Replacements in a nanobody designed against a TlpA family reductase

The target is a TlpA family protein disulfide reductase from Campylobacterota.

Target sequence, possibly a single domain: MRKLLTTLMLLSLTFFAQAKEMALPQMSMTDITGKTYKVTGTEQGLHIEGLEGKVVFLEFFGHNCPPCLASIPHLIDLQKKHKDNLAIVSIEVQGFDNAQTAAFAREKGMNYIVISEEKAPELVNYIQQRAQWQGSIPFLVALDTKGDVQFVQAGMLPESSLEELIGQLSKPTQPEKSAKSAQPEKAEKAATPSK

Starting nanobody, numbered sequentially along the chain: QVQLQESGGGLVQAGGSLRLSCAASGSISSSDNVGWYRQAPGKEREFVATIVRRDIPLYADSVKGRFTISRDNAKNTVYLQMNSLKPEDTAVYYCAVKKMPFGPSGEIKEYWGQGTQVTVSS

Modelled complex:
């Protein structure tokens, strides 16, 4: 008598659990050279095909933005210095099309991934929503080697801070200590890696 | 939901020191970004120091070597030790906490204190 109703309730609970499985947004971006990257939103950041294992600086800039322009030489130097473990991804958001963005990048000697917003509109919108970004530039999203967002900043950081981020975010994440063993650090007795 | 209250501001002569404190009404976790920003009259608010995830301290060039940011998660408190103060450091100092649930089910949320005045006389 009640076995059929119990079975239907169990089946509907199973369907509800599966229906609550999170949908990860699938996006793309195409750089000024014509290379396309698949970008997937994750719970902690982004997965960017082809950039796995790198620190990523996702920057939003404009061609008529004095602090953005002042940052370009520093980004060029950082990308050159950290070519094996850093990918800078800069998205132009002041209305240049792809051809104008490419000409600008050539003029400035930008040696990293450069994208016109018209070639990444879904990603720009996604960052506006997740970071509550109002469109101010420059804007930085810093990802670690797992693609997890570690820092979000309106306005550019000094080069020394970007250098510190690259160095620290290139290291493996240490295991989180349990709440019960999270008393003041007694490094002598802990079996955790020393840092 | 997080309320922030700064204290420790005041008047100090150039070369002096101040320690700012920021008490939070809600829990601050090690994954939250916590920081100090400042605004001088007629200027935009600017970055001073932050502790990002993994306890990485970052500083503006103008304060590096003079200021030290720290936090005590057990007390829900963020500190800014300011040494070798200069008249150019005169500003309202704001504490900020950024909750970092980045992903499809969440968004970054920012919480700000009301600010504390720091005045450095020459």
């Amino acid at each position: 008598m009640r076995k059929l109703l119990t079975t239907l309730m169990l089946l509907s609970l199973t369907f509800f659990a599966q229906a609550k499985e999170m949908a990860l947004p699938q996006m793309s971006m195409t750089d000024i050279t014509g290379k396309t990257y698949k970008v997937t939103g994750t719970e902690q950041g982004l997965h960017i095909e082809g950039l796995e294992g790198k620190v990523v600086f996702l920057e939003f800039f404009g061609h008529n933005c004095p602090p953005c322009l002042a940052s370009i030489p520093h980004l060029i130097d950082l990308q050159k210095k950290h070519k094996d473990n850093l990918a800078i991804v800069s998205i132009e958001v002041q209305g240049f099309d792809n051809a104008q963005t490419a000409a600008f990048a050539r003029e400035k000697g930008m040696n990293y991934i450069v994208i016109s917003e018209e070639k990444a509109p879904e990603l720009v919108n996604y960052i506006q929503q997740r970071a509550q970004w109002q469109g101010s530039i420059p804007f930085l999203v810093a990802l670690d080697t797992k693609g997890d967002v570690q820092f979000v900043q309106a306005g550019m950081l000094p080069e020394s801070s970007l250098e510190e981020l690259i160095g620290q975010l290139s290291k493996p994440t240490q295991p989180e200590k349990s709440a019960k063993s999270a008393q003041p650090e007694k490094a002598e007795k802990a079996a955790t890696p020393s840092k | 939901q997080v309320q922030l209250q700064e204290s420790g501001g005041g008047l100090v002569q150039a070369g002096g020191s101040l320690r700012l404190s920021c008490a939070a009404s809600g829990s601050i976790s090690s994954s939250d970004n916590v920081g100090w920003y400042r605004q001088a009259p007629g200027k935009e608010r600017e970055f001073v120091a932050t502790i990002v995830r993994r306890d990485i301290p970052l500083y503006a060039d103008s304060v590096k070597g003079r200021f030290t940011i720290s936090r005590d998660n057990a007390k829900n408190t963020v500190y800014l030790q300011m040494n070798s103060l200069k008249p150019e450091d005169t500003a309202v100092y704001y504490c900020a906490v950024k909750k970092m649930p980045f992903g499809p089910s969440g968004e970054i949320k920012e919480y700000w204190g009301q600010g504390t005045q720091v005045t450095v006389s020459s």

All structures and binding outcomes described here are model predictions rather than measurements.

The first mutant, with serine in place of Val34 in the binder's CDR1, ranks better than the starting design. Neither side chain touches the target consistently, so the effect is probably indirect. Next door, the binder's Asn33 gains a hydrogen bond to the backbone of target Gln150 and packs against target Phe151. This mutant becomes the running best.

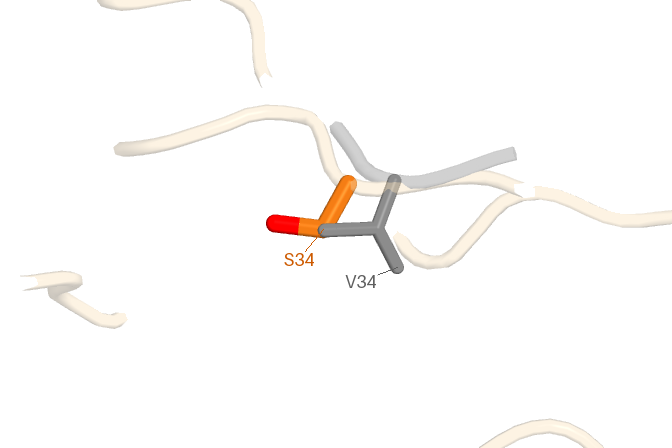
Serine in place of Val34, with the old side chain gray and the new one orange; target residues, blue in these close-ups, are too distant to appear. Throughout, dashed lines are the polar contacts of just the one model drawn; only those that persist from model to model count as bonds in the text.

Serine in place of Arg54 in CDR2, together with tyrosine in place of Phe102 in CDR3, ranks far worse than the running best. Arg54 forms a salt bridge with target Asp144 and hydrogen bonds to the backbone of target Gln168 and Lys171, whereas serine only grazes target Gln150. Phe102 lies against the target's Gly45, Ile127, Arg130, Ala131 and Val149, but tyrosine hardly meets the target and the binder shifts. Either replacement could be responsible.

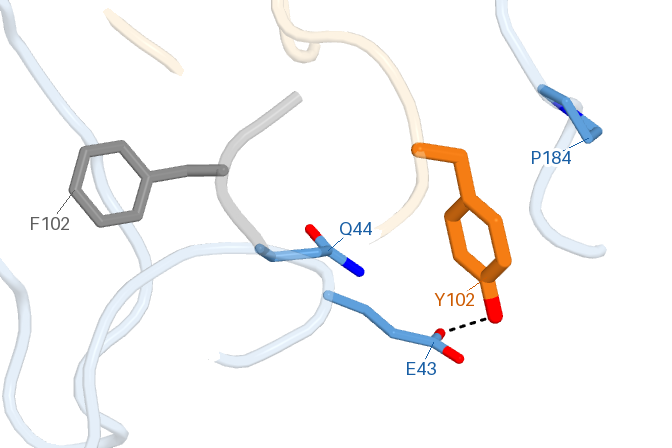
Tyrosine in place of Phe102 near target Glu43, Gln44 and Pro184, with the old binder overlaid on the new pose.

Histidine in place of Asp55 in CDR2 is expected to reduce affinity sharply. The mutant has no reliably modelled binding position. Since the aspartate makes no lasting contact with the target, the contacts do not explain the loss.

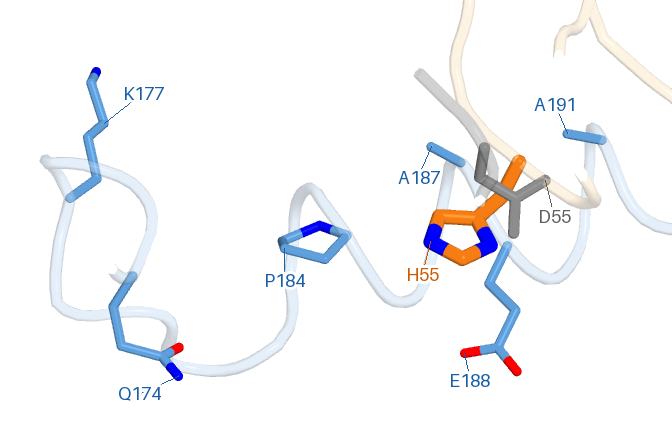
Histidine in place of Asp55, with target residues including Gln174, Lys177 and Glu188.

With serine in place of Gly106 in CDR3, the design ranks worse. Both residues form a backbone hydrogen bond to target Arg130. The loop may need a conformation that glycine adopts more easily, although the contacts show no difference.

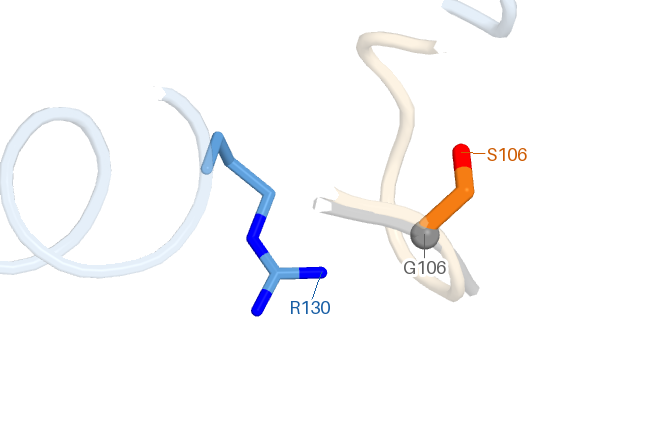
Serine in place of Gly106, beside target Arg130.

Serine in place of the binder's Asp55 is expected to hurt badly. As with histidine, the binder cannot be placed with confidence. Because a small and a bulky substitute fare alike, the carboxylate itself may matter, perhaps by shaping CDR2.

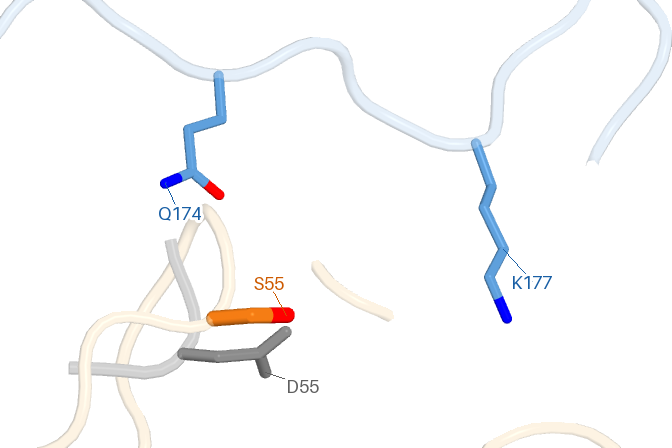
Serine in place of Asp55, with target Gln174 and Lys177.

A mutant with tryptophan in place of Pro104 in CDR3 ranks far worse. Proline rests on target Pro25 and Glu43. Tryptophan instead covers the target's Gly45, Ile127, Arg130, Ala131 and Val149, the patch previously held by the binder's Phe102. The binder shifts, and Phe102 loses its backbone hydrogen bond with target Gly45, suggesting that the large ring competes for an occupied site.

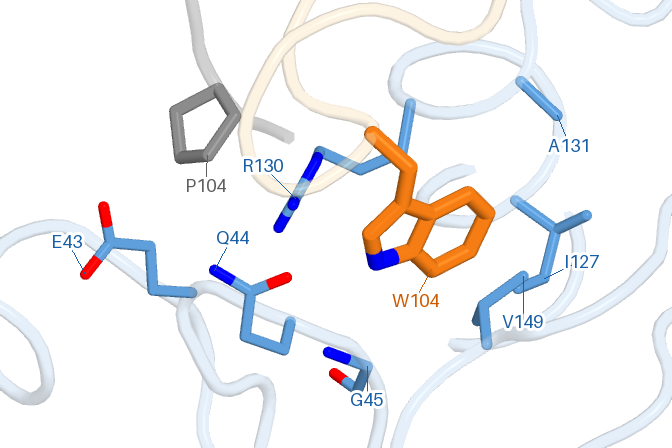
Tryptophan in place of Pro104 among target residues including Gly45, Ile127, Arg130 and Val149, with the old binder overlaid on the new pose.

Tyrosine in place of Met100 in CDR3 is expected to reduce affinity greatly. Methionine packs against Phe151 and Val152 on a target strand. Tyrosine keeps Val152 and reaches Val149 but gives up Phe151, as does the binder's Asn33. A flexible hydrophobic chain seems to fit this strand better than a rigid ring.

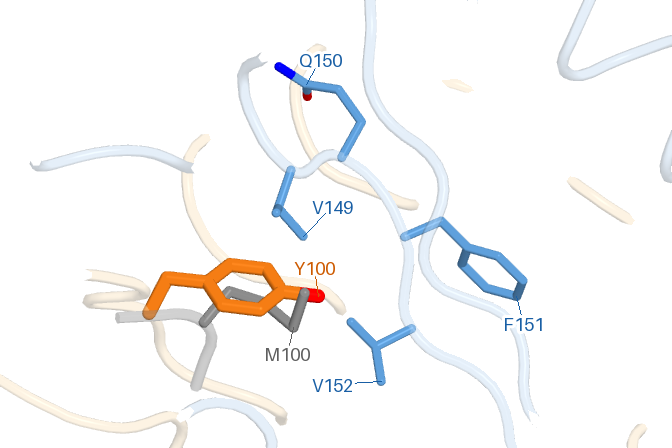
Tyrosine in place of Met100, alongside target Val149 to Val152.

On its own, serine in place of the binder's Arg54 ranks far worse. No dependable complex emerges. Serine has neither the charge to pair with target Asp144 nor the length to reach the backbone of target Gln168 and Lys171 while lying against Leu169, which probably accounts for the loss.

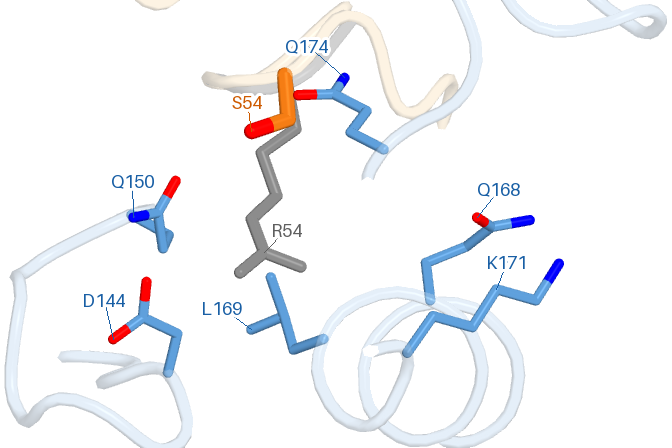
Serine in place of Arg54, overlaid on the earlier design's pose near target Asp144, Gln168, Leu169 and Lys171.

Leucine in place of the binder's Phe102 is expected to hurt. It keeps the backbone hydrogen bond with target Gly45 and adds packing on target Tyr126, but no longer packs on target Gly45 or Ile127. The binder's Met100 also leaves target Phe151 and Val152. The smaller side chain appears to fill this largely nonpolar patch less well.

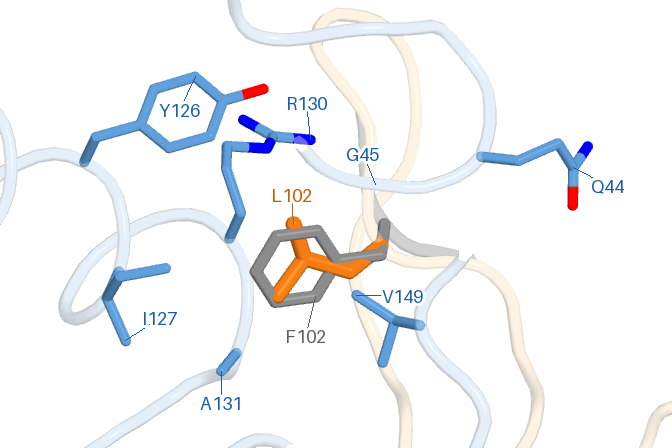
Leucine in place of Phe102, with target residues including Gly45, Tyr126, Ile127 and Arg130.

Combining alanine in place of Pro101 with valine in place of Pro104, both in CDR3, is expected to enhance affinity. Pro101 only brushes target Arg130, and alanine makes no persistent contact. Valine extends the packing on target Pro25 and Glu43 to Leu24, Gly41 and Thr42. It also forms backbone hydrogen bonds with target Thr42 and Arg130, and unlike proline it has an amide hydrogen to donate. These gains may outweigh losses that include the salt bridge from binder Arg54 to target Asp144, though neither replacement can be credited separately. Both enter the running best.

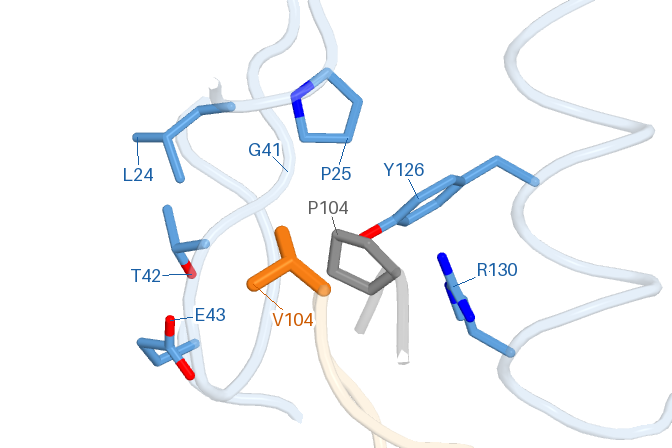
Valine in place of Pro104, with target residues including Leu24, Pro25, Thr42 and Glu43.

The design ranks far worse with glycine in place of Ile108 in CDR3. Isoleucine packs on target Ala131 and Val152 and pairs its backbone with target Arg130. Glycine loses that packing and pairs with target Gln129 instead, while the binder's Lys98 loses its hydrogen bond to the backbone of target Val152. The hydrophobic side chain probably holds this end of the loop in register.

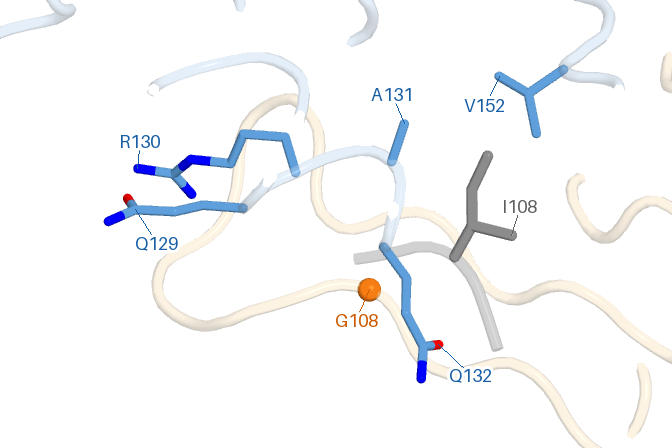
Glycine in place of Ile108, with target Gln129 to Gln132 and Val152.

Tyrosine in place of Ser30 in CDR1, paired with threonine in place of Val104 in CDR3, is expected to reduce affinity substantially. Tyrosine trades a hydrogen bond to target Glu176 for packing on target Ala179. Threonine adds hydrogen bonds to the target backbone at Thr42 and Glu43 but stops packing on target Leu24, Gly41 and Glu43. Nonpolar contact may be worth more here, but the two effects cannot be separated.

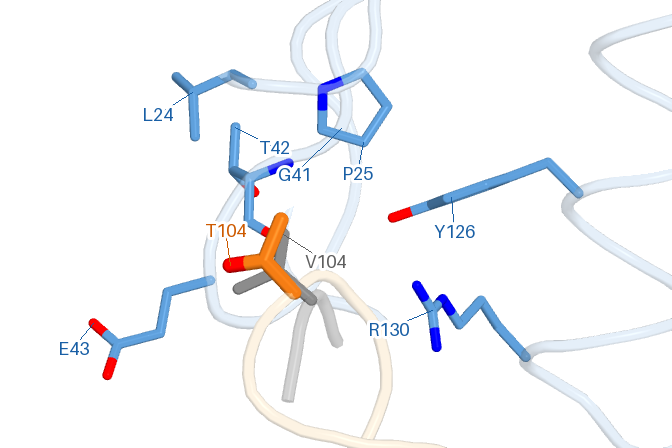
Threonine in place of Val104, with target residues including Leu24, Pro25, Thr42 and Glu43.

Leucine in place of Ser29 in CDR1 and proline in place of Glu107 in CDR3 together rank far worse. Position 29 has no stable target contact either way. Proline still packs on target Arg130 and Gln132 but cannot make the glutamate's hydrogen bond to Gln132. It may also strain the loop, though the leucine could contribute.

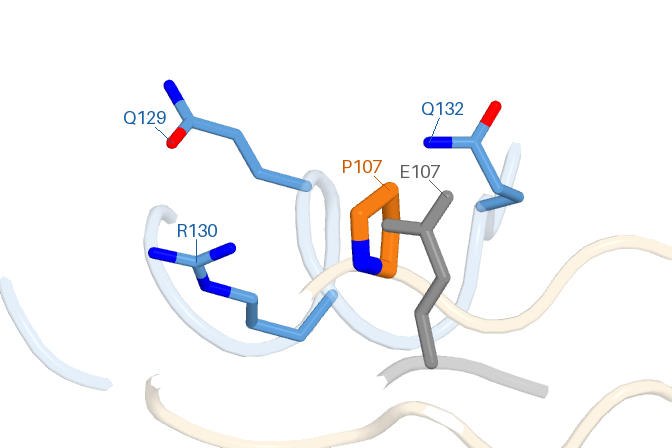
Proline in place of Glu107, with target Gln129, Arg130 and Gln132.

Tyrosine in place of the binder's Phe102, now alone, is expected to hurt severely. The binder's placement becomes uncertain. In the running best, the phenyl ring sits among the target's Gly45, Leu46, Tyr126, Ile127, Arg130, Ala131 and Val149. Given the leucine result, this site seems to need a full ring while leaving no room or partner for a hydroxyl.

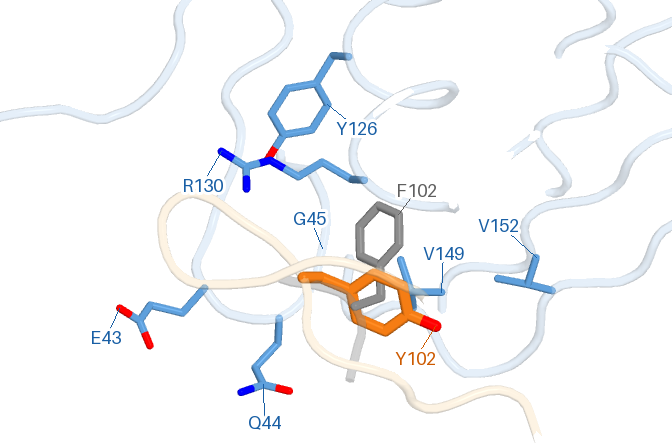
Tyrosine in place of Phe102, with target residues including Gly45, Tyr126, Arg130 and Val149.

Leucine in place of Pro57 in CDR2 is expected to help. Proline scarcely reaches target Glu164, whereas leucine packs on Ala190 in the target's C-terminal tail, and the binder's Ile56 gains contact with target Leu169. The added hydrophobic contact or a freer backbone may explain the gain, despite some lost packing on target Phe151. The running best now includes Leu57.

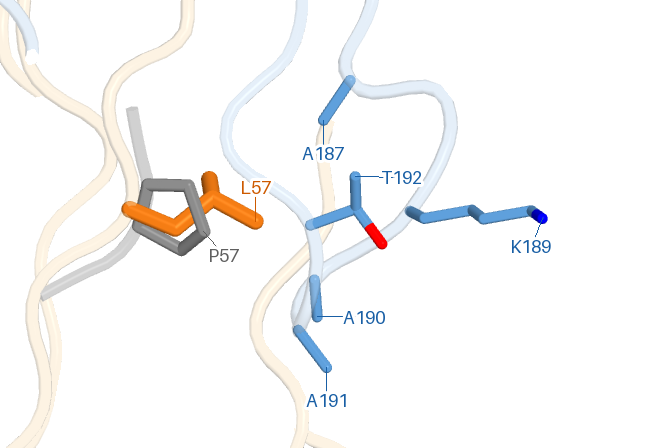
Leucine in place of Pro57, with target tail residues including Ala187, Lys189 and Ala190.

With asparagine in place of Gly103 in CDR3, affinity is expected to fall steeply. Glycine lies close to the target's Thr42 to Gly45, Tyr126 and Arg130, touching them only lightly. Asparagine gains no firm contact, the binder moves, and its Asn33 and Lys98 lose their hydrogen bonds to the target backbone. There may be no space for a side chain here.

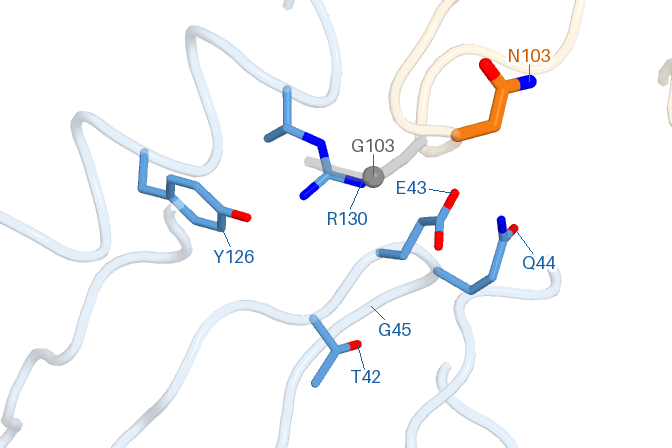
Asparagine in place of Gly103, with target Thr42 to Gly45, Tyr126 and Arg130.

Asparagine in place of Gly103 plus arginine in place of Gly106 ranks far worse. Asparagine again makes only glancing contact, and binder position 106 loses its backbone hydrogen bond to target Arg130, possibly through repulsion between like charges. The asparagine is very damaging alone, so the arginine's share is unclear.

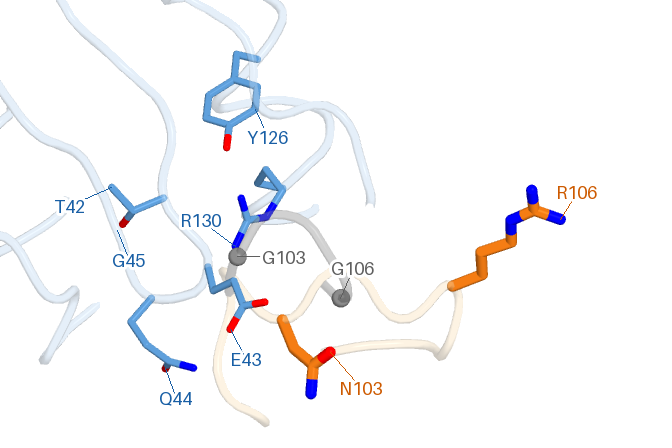
Asparagine and arginine in place of Gly103 and Gly106, with target Thr42 to Gly45, Tyr126 and Arg130.

A mutant carrying isoleucine in place of Val52 in CDR2 and proline in place of Glu107 in CDR3 ranks worse. Isoleucine packs on target Phe151 as valine does, and proline again forfeits the hydrogen bond to target Gln132. The binder's Arg53 also loses its hydrogen bond to the backbone of target Val149. Both mutants containing Pro107 lose ground, which casts suspicion on it without isolating it.

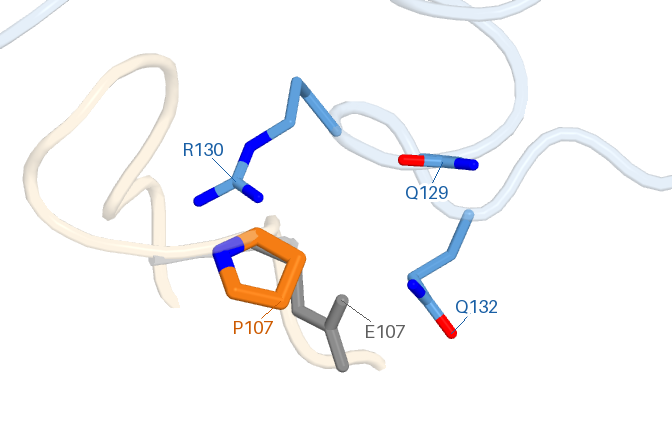
Proline in place of Glu107, beside target Gln129, Arg130 and Gln132.

The best design overall carries Ser34, Leu57, Ala101 and Val104. It ranks far better than the start, and its interface is predicted with confidence.

Final sequence: QVQLQESGGGLVQAGGSLRLSCAASGSISSSDNSGWYRQAPGKEREFVATIVRRDILLYADSVKGRFTISRDNAKNTVYLQMNSLKPEDTAVYYCAVKKMAFGVSGEIKEYWGQGTQVTVSS

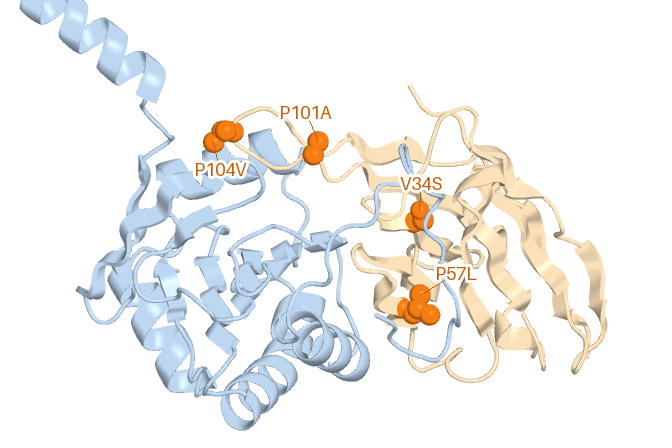
The final complex, with the target pale blue, the binder pale orange and the side chains that differ from the start as orange spheres.

The predictions favor a binder whose CDR3 sets Phe102 into the patch around target Ile127 and Val149, with flexible Met100 on target Phe151 and Val152 and hydrophobic Ile108 on target Ala131 and Val152. They favor glycine at binder positions 103 and 106 and, less certainly, a compact nonpolar residue at 104 beside Ala101, and glutamate at 107. In CDR2 they favor the long reach of Arg54 toward the backbone of target Gln168 and Lys171, leucine at 57, and Asp55 despite its lack of direct partners. Serine is preferred to valine at binder position 34. The changes to avoid in the binder are tyrosine at 100 or 102, a smaller side chain at 54, 102 or 108, tryptophan at 104, loss of Asp55 or either CDR3 glycine, and probably proline at 107.